Side-chain substitutions in a minibinder against a DUF1064 domain-containing protein

Target, a DUF1064 domain-containing protein: MKIGNVSAIVRNKYHNRRTKGFDSAKEWRRNKELETLQRVGEISELNRQVPFVLMPSYTISDETTKQGFRTVREIRYIADFTYRLKDGTRIIEDVKGMQTDVFKLKRKLLERKIALGVIEGEFRIY

Starting binder: DRDRDREDGRMNRREEREFEKDFKTLIKLISDDGDPFSPEVQELIRPGFREWYRPYIAEQRRRRRQ

The two are predicted to dock like this:
């Protein structure tokens, strides 16, 4: 194969979006594997780019602002895939090539919510 | 050994360093670019995150002991 996805490059004026879910060849291959597994009945409920709220947004007092408060941003984790095994176990899967500080913190937050039963699933790094 | 699990449940030196690294990462995640939280506001956020961190550390210690 050999194309740099020329058609997408030719339409460069629309290339200003960030599309981190599509930029990994490993993630692409995994998607094809999971689609096949679902087609033959080995897994079910395959979803892609599934958001999980790890910490909600809220407001905090801040006298440096005009209003005296500001918003603390929500922390969200986007799983590459979720699906169910035949025994009903939900898998929350990330196809990760790099373990950044952000990813490591989000994993800790996610796994705690799983342990508390707030998020159903078993976290897996493929 | 200052990296051993403390029997009083307090974090050891390594765990405190991990907490501080994670806290810095947290602050970046929850603030807008160009509108960082002041040190004073960060100190309002820190205790809540530390309380979250205590159960995380306890679970890590449990896993090491099996």

Every structure and outcome described here came from computational prediction, not from laboratory measurement.

Round 1. The binder with glutamate 18 changed to lysine, in its first helix, was predicted to bind far less avidly than the reference (the best design so far, here the starting binder). Glu18 had formed a salt bridge with target Lys108, whereas the variant could not be placed reliably on the target. Reversing the charge probably turned attraction into repulsion. The reference stood.

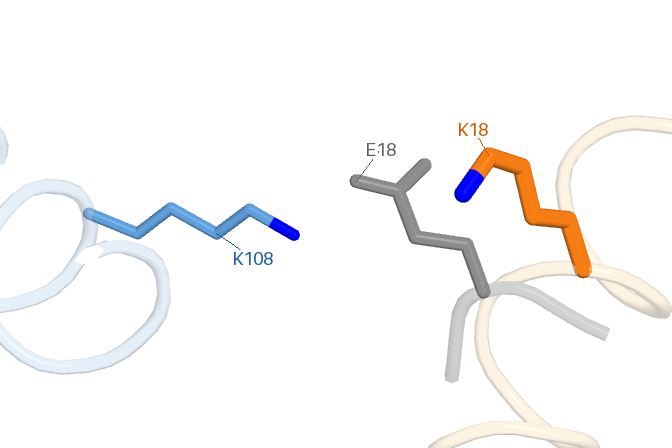
Glutamate 18 to lysine beside target Lys108, overlaid on the earlier pose, with the old side chain gray, the new one orange and target residues blue. These views use one predicted model apiece and draw its polar contacts as dashes; the text goes by what most predictions agree on, which may be fewer bonds.

Round 2. A variant combining aspartate 22 to glutamate, aspartate 32 to isoleucine and arginine 63 to lysine fell far below the reference in predicted binding and was dropped. In the first helix, Asp22 had lain against target Leu105 and paired with Lys108. Loop residue Asp32 had paired with target Arg73, while Arg63 had no consistent partner. No dependable binding geometry emerged, and the loss could not be assigned to one substitution.

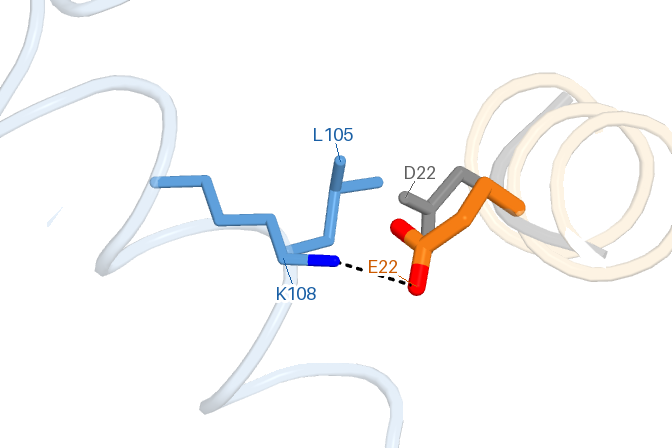
Aspartate 22 to glutamate, with target Leu105 and Lys108.

Round 3. Changing aspartate 22 to asparagine alone was predicted to be strongly destabilizing for binding. The variant had no well-defined position on the target. Asparagine has nearly the size and shape of aspartate but no charge, which suggested that the salt bridge to target Lys108 mattered greatly. Asp22 was retained.

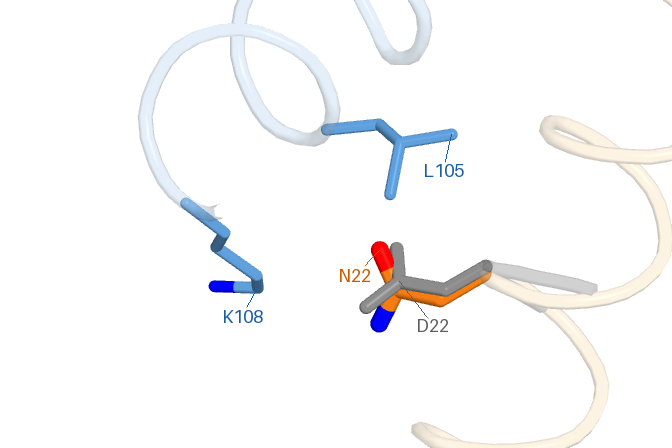
Aspartate 22 to asparagine, with target Leu105 and Lys108.

Round 4. With proline 55 changed to glycine in the second helix, the binder was expected to bind more avidly than the reference. Proline had rested against target Arg112, which glycine only grazed, and the bridge from binder Glu18 to target Lys108 disappeared. These contacts did not explain the gain, although removing a proline may have relieved strain in the helix. This variant became the reference.

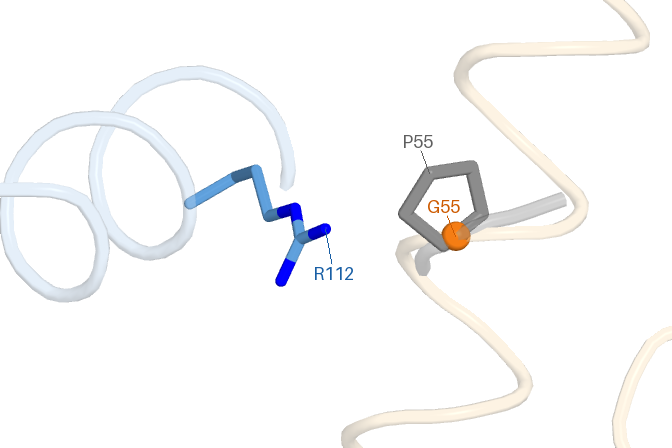
Proline 55 to glycine, with target Arg112.

Round 5. The variant carrying lysine 21 to arginine, serine 31 to glycine and phenylalanine 37 to valine greatly underperformed the reference in modelled binding and was discarded. Lys21 had bridged to target Asp101, and in the loop Ser31 had brushed target Arg70 and Arg73 while Phe37 covered Arg70 and Val72. None of the replacements held a steady contact. Binder Ile30 and Asp35 also lost backbone hydrogen bonds to the target, suggesting that the loop had loosened.

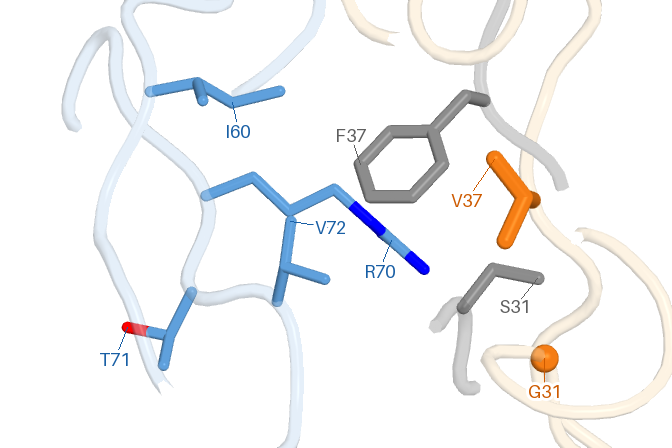
Phenylalanine 37 to valine and serine 31 to glycine, with target Ile60, Arg70, Thr71 and Val72.

Round 6. Together, threonine 25 to isoleucine, aspartate 32 to alanine and aspartate 35 to arginine were predicted to be about neutral for binding. Ile25 met the same target residues as threonine: Asp101, Val102 and Leu105. In the loop, Ala32 lay against target Arg73 without the former salt bridge, and Arg35 kept a backbone hydrogen bond to target Arg70 but now faced it with a like charge. Binder Ser31 and Asp33 gained a hydrogen bond and a salt bridge, respectively, to Arg70, perhaps compensating. The reference was unchanged.

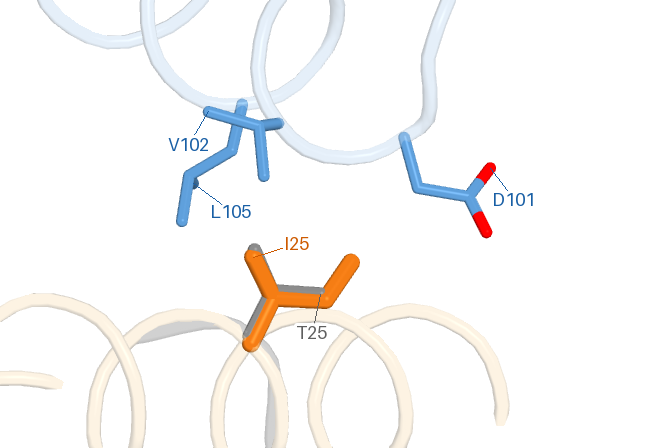
Threonine 25 to isoleucine, with target Asp101, Val102 and Leu105.

Round 7. The binder with only threonine 25 changed to isoleucine was expected to bind about as avidly as the reference. Either branched side chain fitted against target Asp101, Val102 and Leu105, although the variant lost the contact between binder Phe49 and Leu105. Extra hydrophobicity apparently offered little at this partly polar site, and Thr25 stayed.

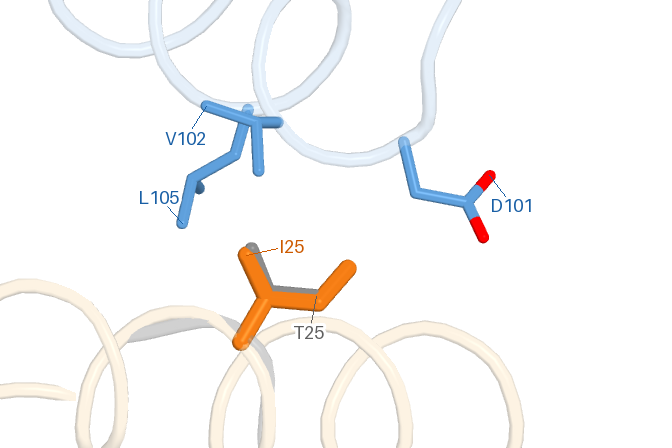
Threonine 25 to isoleucine as a single substitution, with target Asp101, Val102 and Leu105.

Round 8. Predicted binding of the tryptophan 52 to phenylalanine variant paralleled that of the reference. From the second helix, both rings lay against target Lys108, Leu109 and Arg112, though binder Pro36 lost its backbone hydrogen bond to target Arg70. The smaller ring seemed sufficient for a patch formed by a leucine and two long basic side chains. The substitution was not adopted in this round.

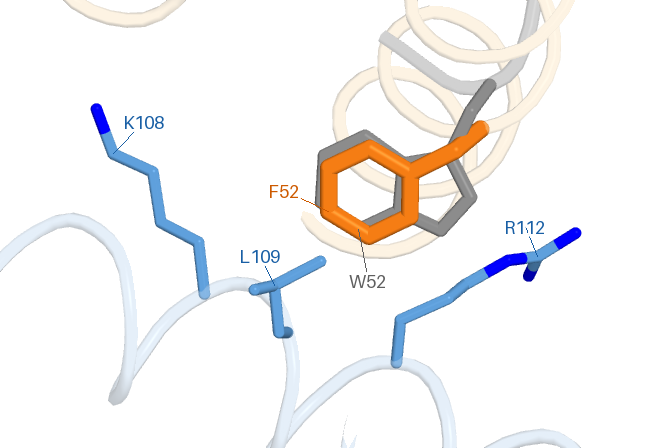
Tryptophan 52 to phenylalanine, with target Lys108, Leu109 and Arg112.

Round 9. The prediction for glutamate 59 to lysine, in the second helix, was a large destabilization of binding. Glutamate had made only glancing contact with target Arg112, and lysine did the same with Ala115. Packing of binder Asp35 against target Arg70 and of Phe49 against target Leu105 was also lost. A positive charge near Arg112 was probably unfavorable, even without close contact. The reference was kept.

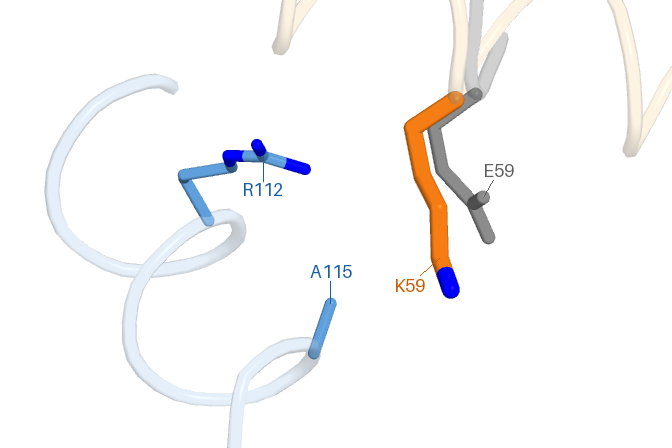
Glutamate 59 to lysine, with target Arg112 and Ala115.

Round 10. A binder bearing aspartate 35 to lysine, isoleucine 45 to leucine and glutamate 59 to aspartate was predicted to bind roughly as avidly as the reference, and did not replace it. The shorter Asp59 formed a salt bridge with target Arg112 and also met Ala115. However, Lys35 kept only the backbone hydrogen bond to target Arg70, Leu45 left target Ile60 and merely skimmed Tyr58, and binder Asp32 lost its bridge to target Arg73. Gains and losses may have cancelled.

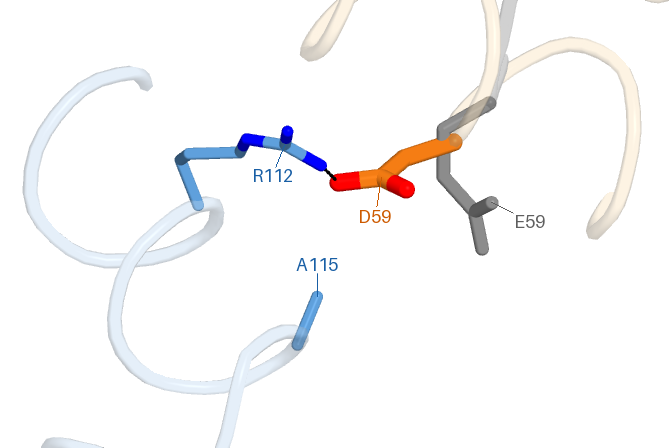
Glutamate 59 to aspartate, with target Arg112 and Ala115.

Round 11. The combination of leucine 29 to lysine, isoleucine 30 to alanine and glycine 55 back to proline greatly underperformed the reference in predicted binding and was set aside. At the end of the first helix, Leu29 had nestled against target Ile75, Val102 and Lys106. Ile30 had covered target Val72 and Ile75 while hydrogen bonding to Arg73, backbone to backbone. The variant's placement was uncertain. Adding charge and removing bulk at this largely nonpolar patch was a plausible cause, though the returning proline may have contributed.

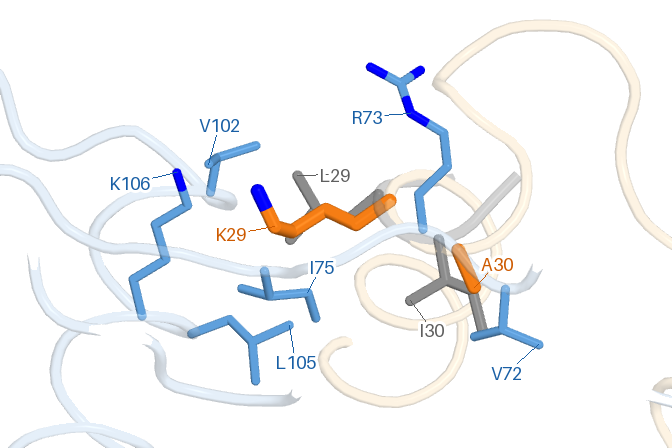
Isoleucine 30 to alanine and leucine 29 to lysine, overlaid on the earlier pose, with target Val72, Arg73, Ile75, Val102, Leu105 and Lys106.

Round 12. Changing tyrosine 56 to valine, in the second helix, was computed to destabilize binding. The tyrosine ring had lain along target Lys108, whereas valine touched Arg112 instead. Binder Glu18 regained its bridge to Lys108, but this apparently did not make up for the aromatic cover over the lysine. Tyr56 was retained.

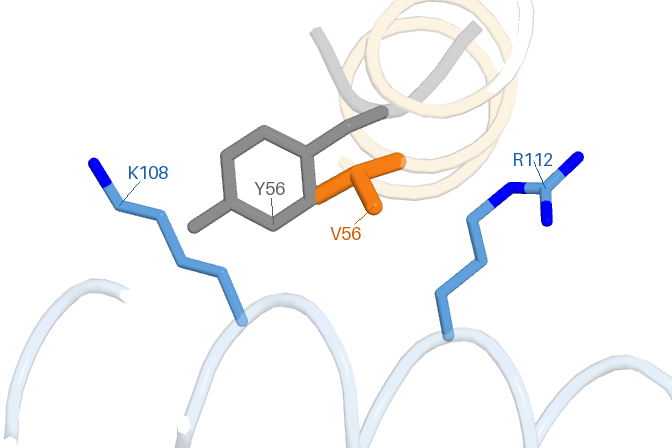
Tyrosine 56 to valine, with target Lys108 and Arg112.

Round 13. With aspartate 35 to arginine, tryptophan 52 to phenylalanine and glutamate 59 to aspartate, the binder was expected to bind more avidly than the reference. Arg35 gave up the salt bridge to target Arg70 but still lay against it, kept the backbone hydrogen bond and added a hydrogen bond to target Thr64. Phe52 preserved the tryptophan's contacts, Asp59 bridged to target Arg112, and binder Tyr53 exchanged a hydrogen bond to target Lys108 for packing. Each substitution had appeared in a neutral round, so none could be credited alone. All three passed into the new reference.

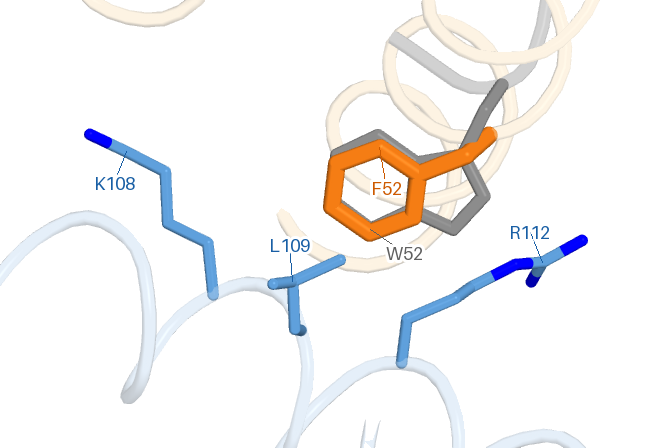
Tryptophan 52 to phenylalanine, with target Lys108, Leu109 and Arg112.

Round 14. The phenylalanine 37 to tryptophan variant paralleled the reference in modelled binding. The larger ring kept the loop's contacts with target Arg70 and Val72 and also reached Ile60. The site evidently had room for more aromatic surface but gained little from it, and Phe37 stayed.

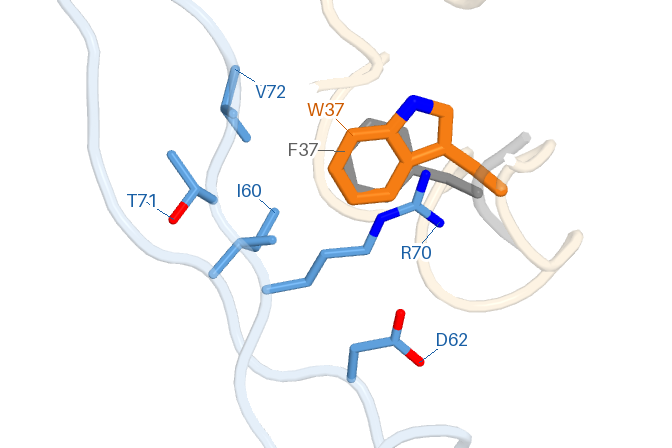
Phenylalanine 37 to tryptophan, with target Ile60, Asp62, Arg70, Thr71 and Val72.

Round 15. The set of lysine 21 to asparagine, aspartate 22 to threonine and aspartate 59 to glutamate was predicted to be strongly destabilizing for binding and was not kept. The original residues had formed salt bridges with target Asp101, Lys108 and Arg112, respectively, and the variant found no credible arrangement on the target. Neutralizing position 22 had been enough for such a result in round 3, but the other substitutions could have added to it.

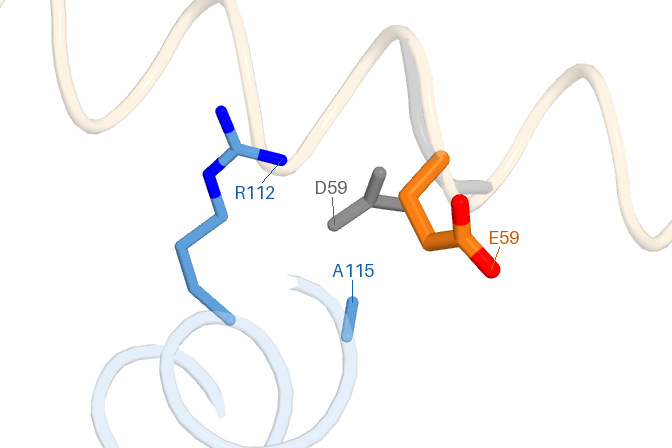
Aspartate 59 to glutamate, overlaid on the earlier pose, with target Arg112 and Ala115.

Round 16. The binder carrying arginine 35 to histidine, phenylalanine 37 to isoleucine and valine 41 to isoleucine was predicted to bind less avidly than the reference, which stood. His35 held none of the arginine's contacts with target Thr64 and Arg70, and Ile37 left target Val72 and scarcely reached Arg70. In the second helix, Ile41 met target Ile60 and Asp62 as valine had. Binder Ile30 lost its backbone bond to target Arg73, so the pattern again suggested a loosened loop.

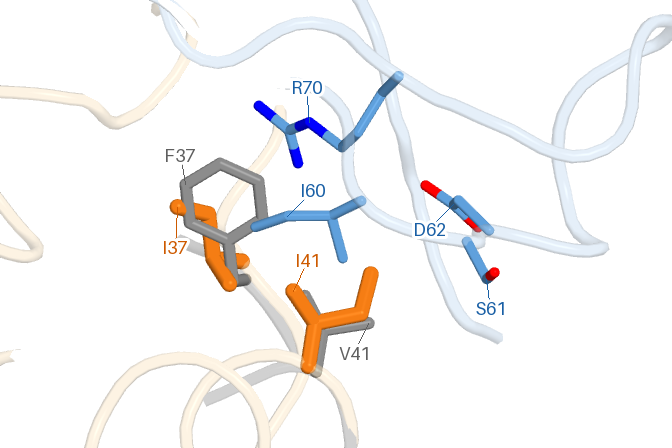
Valine 41 to isoleucine and phenylalanine 37 to isoleucine, with the old binder overlaid on the new pose near target Ile60, Ser61, Asp62 and Arg70.

Round 17. The aspartate 22 to tyrosine variant fell far short of the reference in predicted binding and was dropped. Aspartate had touched target Leu105 and paired with Lys108, while the variant gave no trustworthy model of the complex. Tyrosine removed the charge and added bulk, consistent with a site that preferred a short acidic side chain.

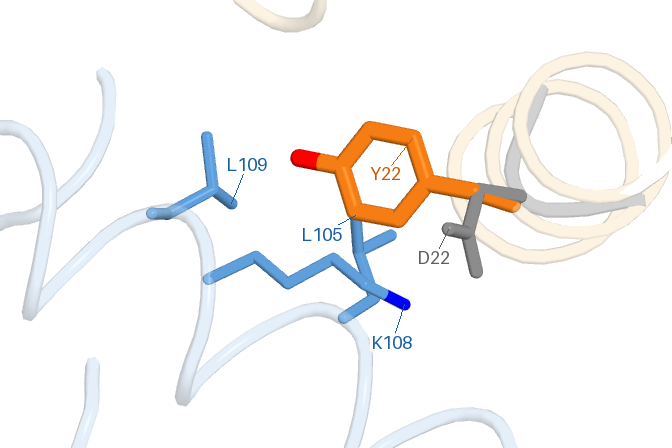
Aspartate 22 to tyrosine, overlaid on the earlier pose, with target Leu105, Lys108 and Leu109.

Round 18. In the second helix, leucine 44 to glycine, tyrosine 53 to aspartate and glycine 55 to tryptophan were together computed to destabilize binding. Gly44 and Asp53 lost their predecessors' packing against target Ile60 and Lys108, respectively. Trp55 covered target Arg112 and Ala115, but binder Asp59 lost its bridge to Arg112 and Ile45 came away from Ile60. The new aromatic contact apparently did not offset these losses, and the reference remained.

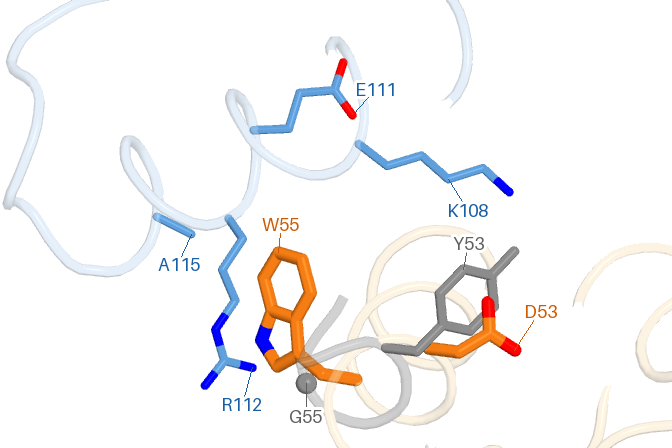
Glycine 55 to tryptophan and tyrosine 53 to aspartate, with target Lys108, Glu111, Arg112 and Ala115.

The best design was the round 13 variant, which carried aspartate 35 to arginine, tryptophan 52 to phenylalanine, proline 55 to glycine and glutamate 59 to aspartate. Its interface was modelled with confidence, and its predicted binding far exceeded that of the starting binder.

Final binder: DRDRDREDGRMNRREEREFEKDFKTLIKLISDDGRPFSPEVQELIRPGFREFYRGYIADQRRRRRQ

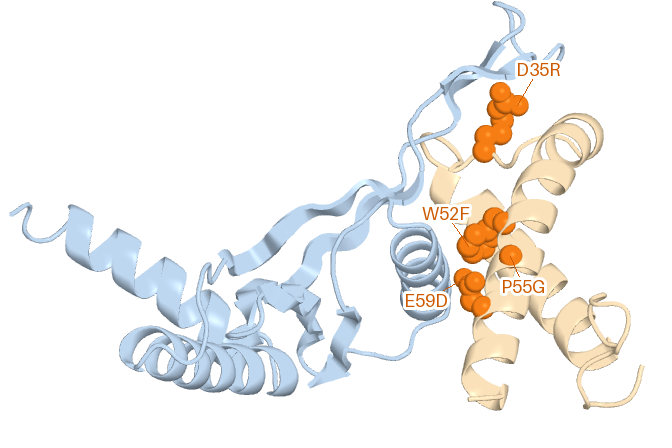
The whole final complex, with the target pale blue, the binder pale orange and side chains that differ from the start as orange spheres.

Against the target's helix, the predictions favored complementary charges: binder Asp22 at Lys108, Asp59 at Arg112 and Lys21 at Asp101, although Lys21 was never varied alone. They favored aromatic side chains at binder positions 52 and 56, over target Lys108, and glycine rather than proline at 55. Position 25 accepted threonine or isoleucine.

The favored designs also kept nonpolar Leu29 and Ile30 on target Ile75, and Val41, Leu44 and Ile45 on target Ile60. Their loop held an aromatic residue at 37 and backbone hydrogen bonds to target Arg70, while the charge at 35 could vary.

The predictions argued against lysine at 18 or 59, valine at 56 and every tested replacement of Asp22. Less certainly, because the substitutions came in groups, they disfavored aliphatic residues at 37 and the loss of nonpolar bulk at 29, 30 and 44.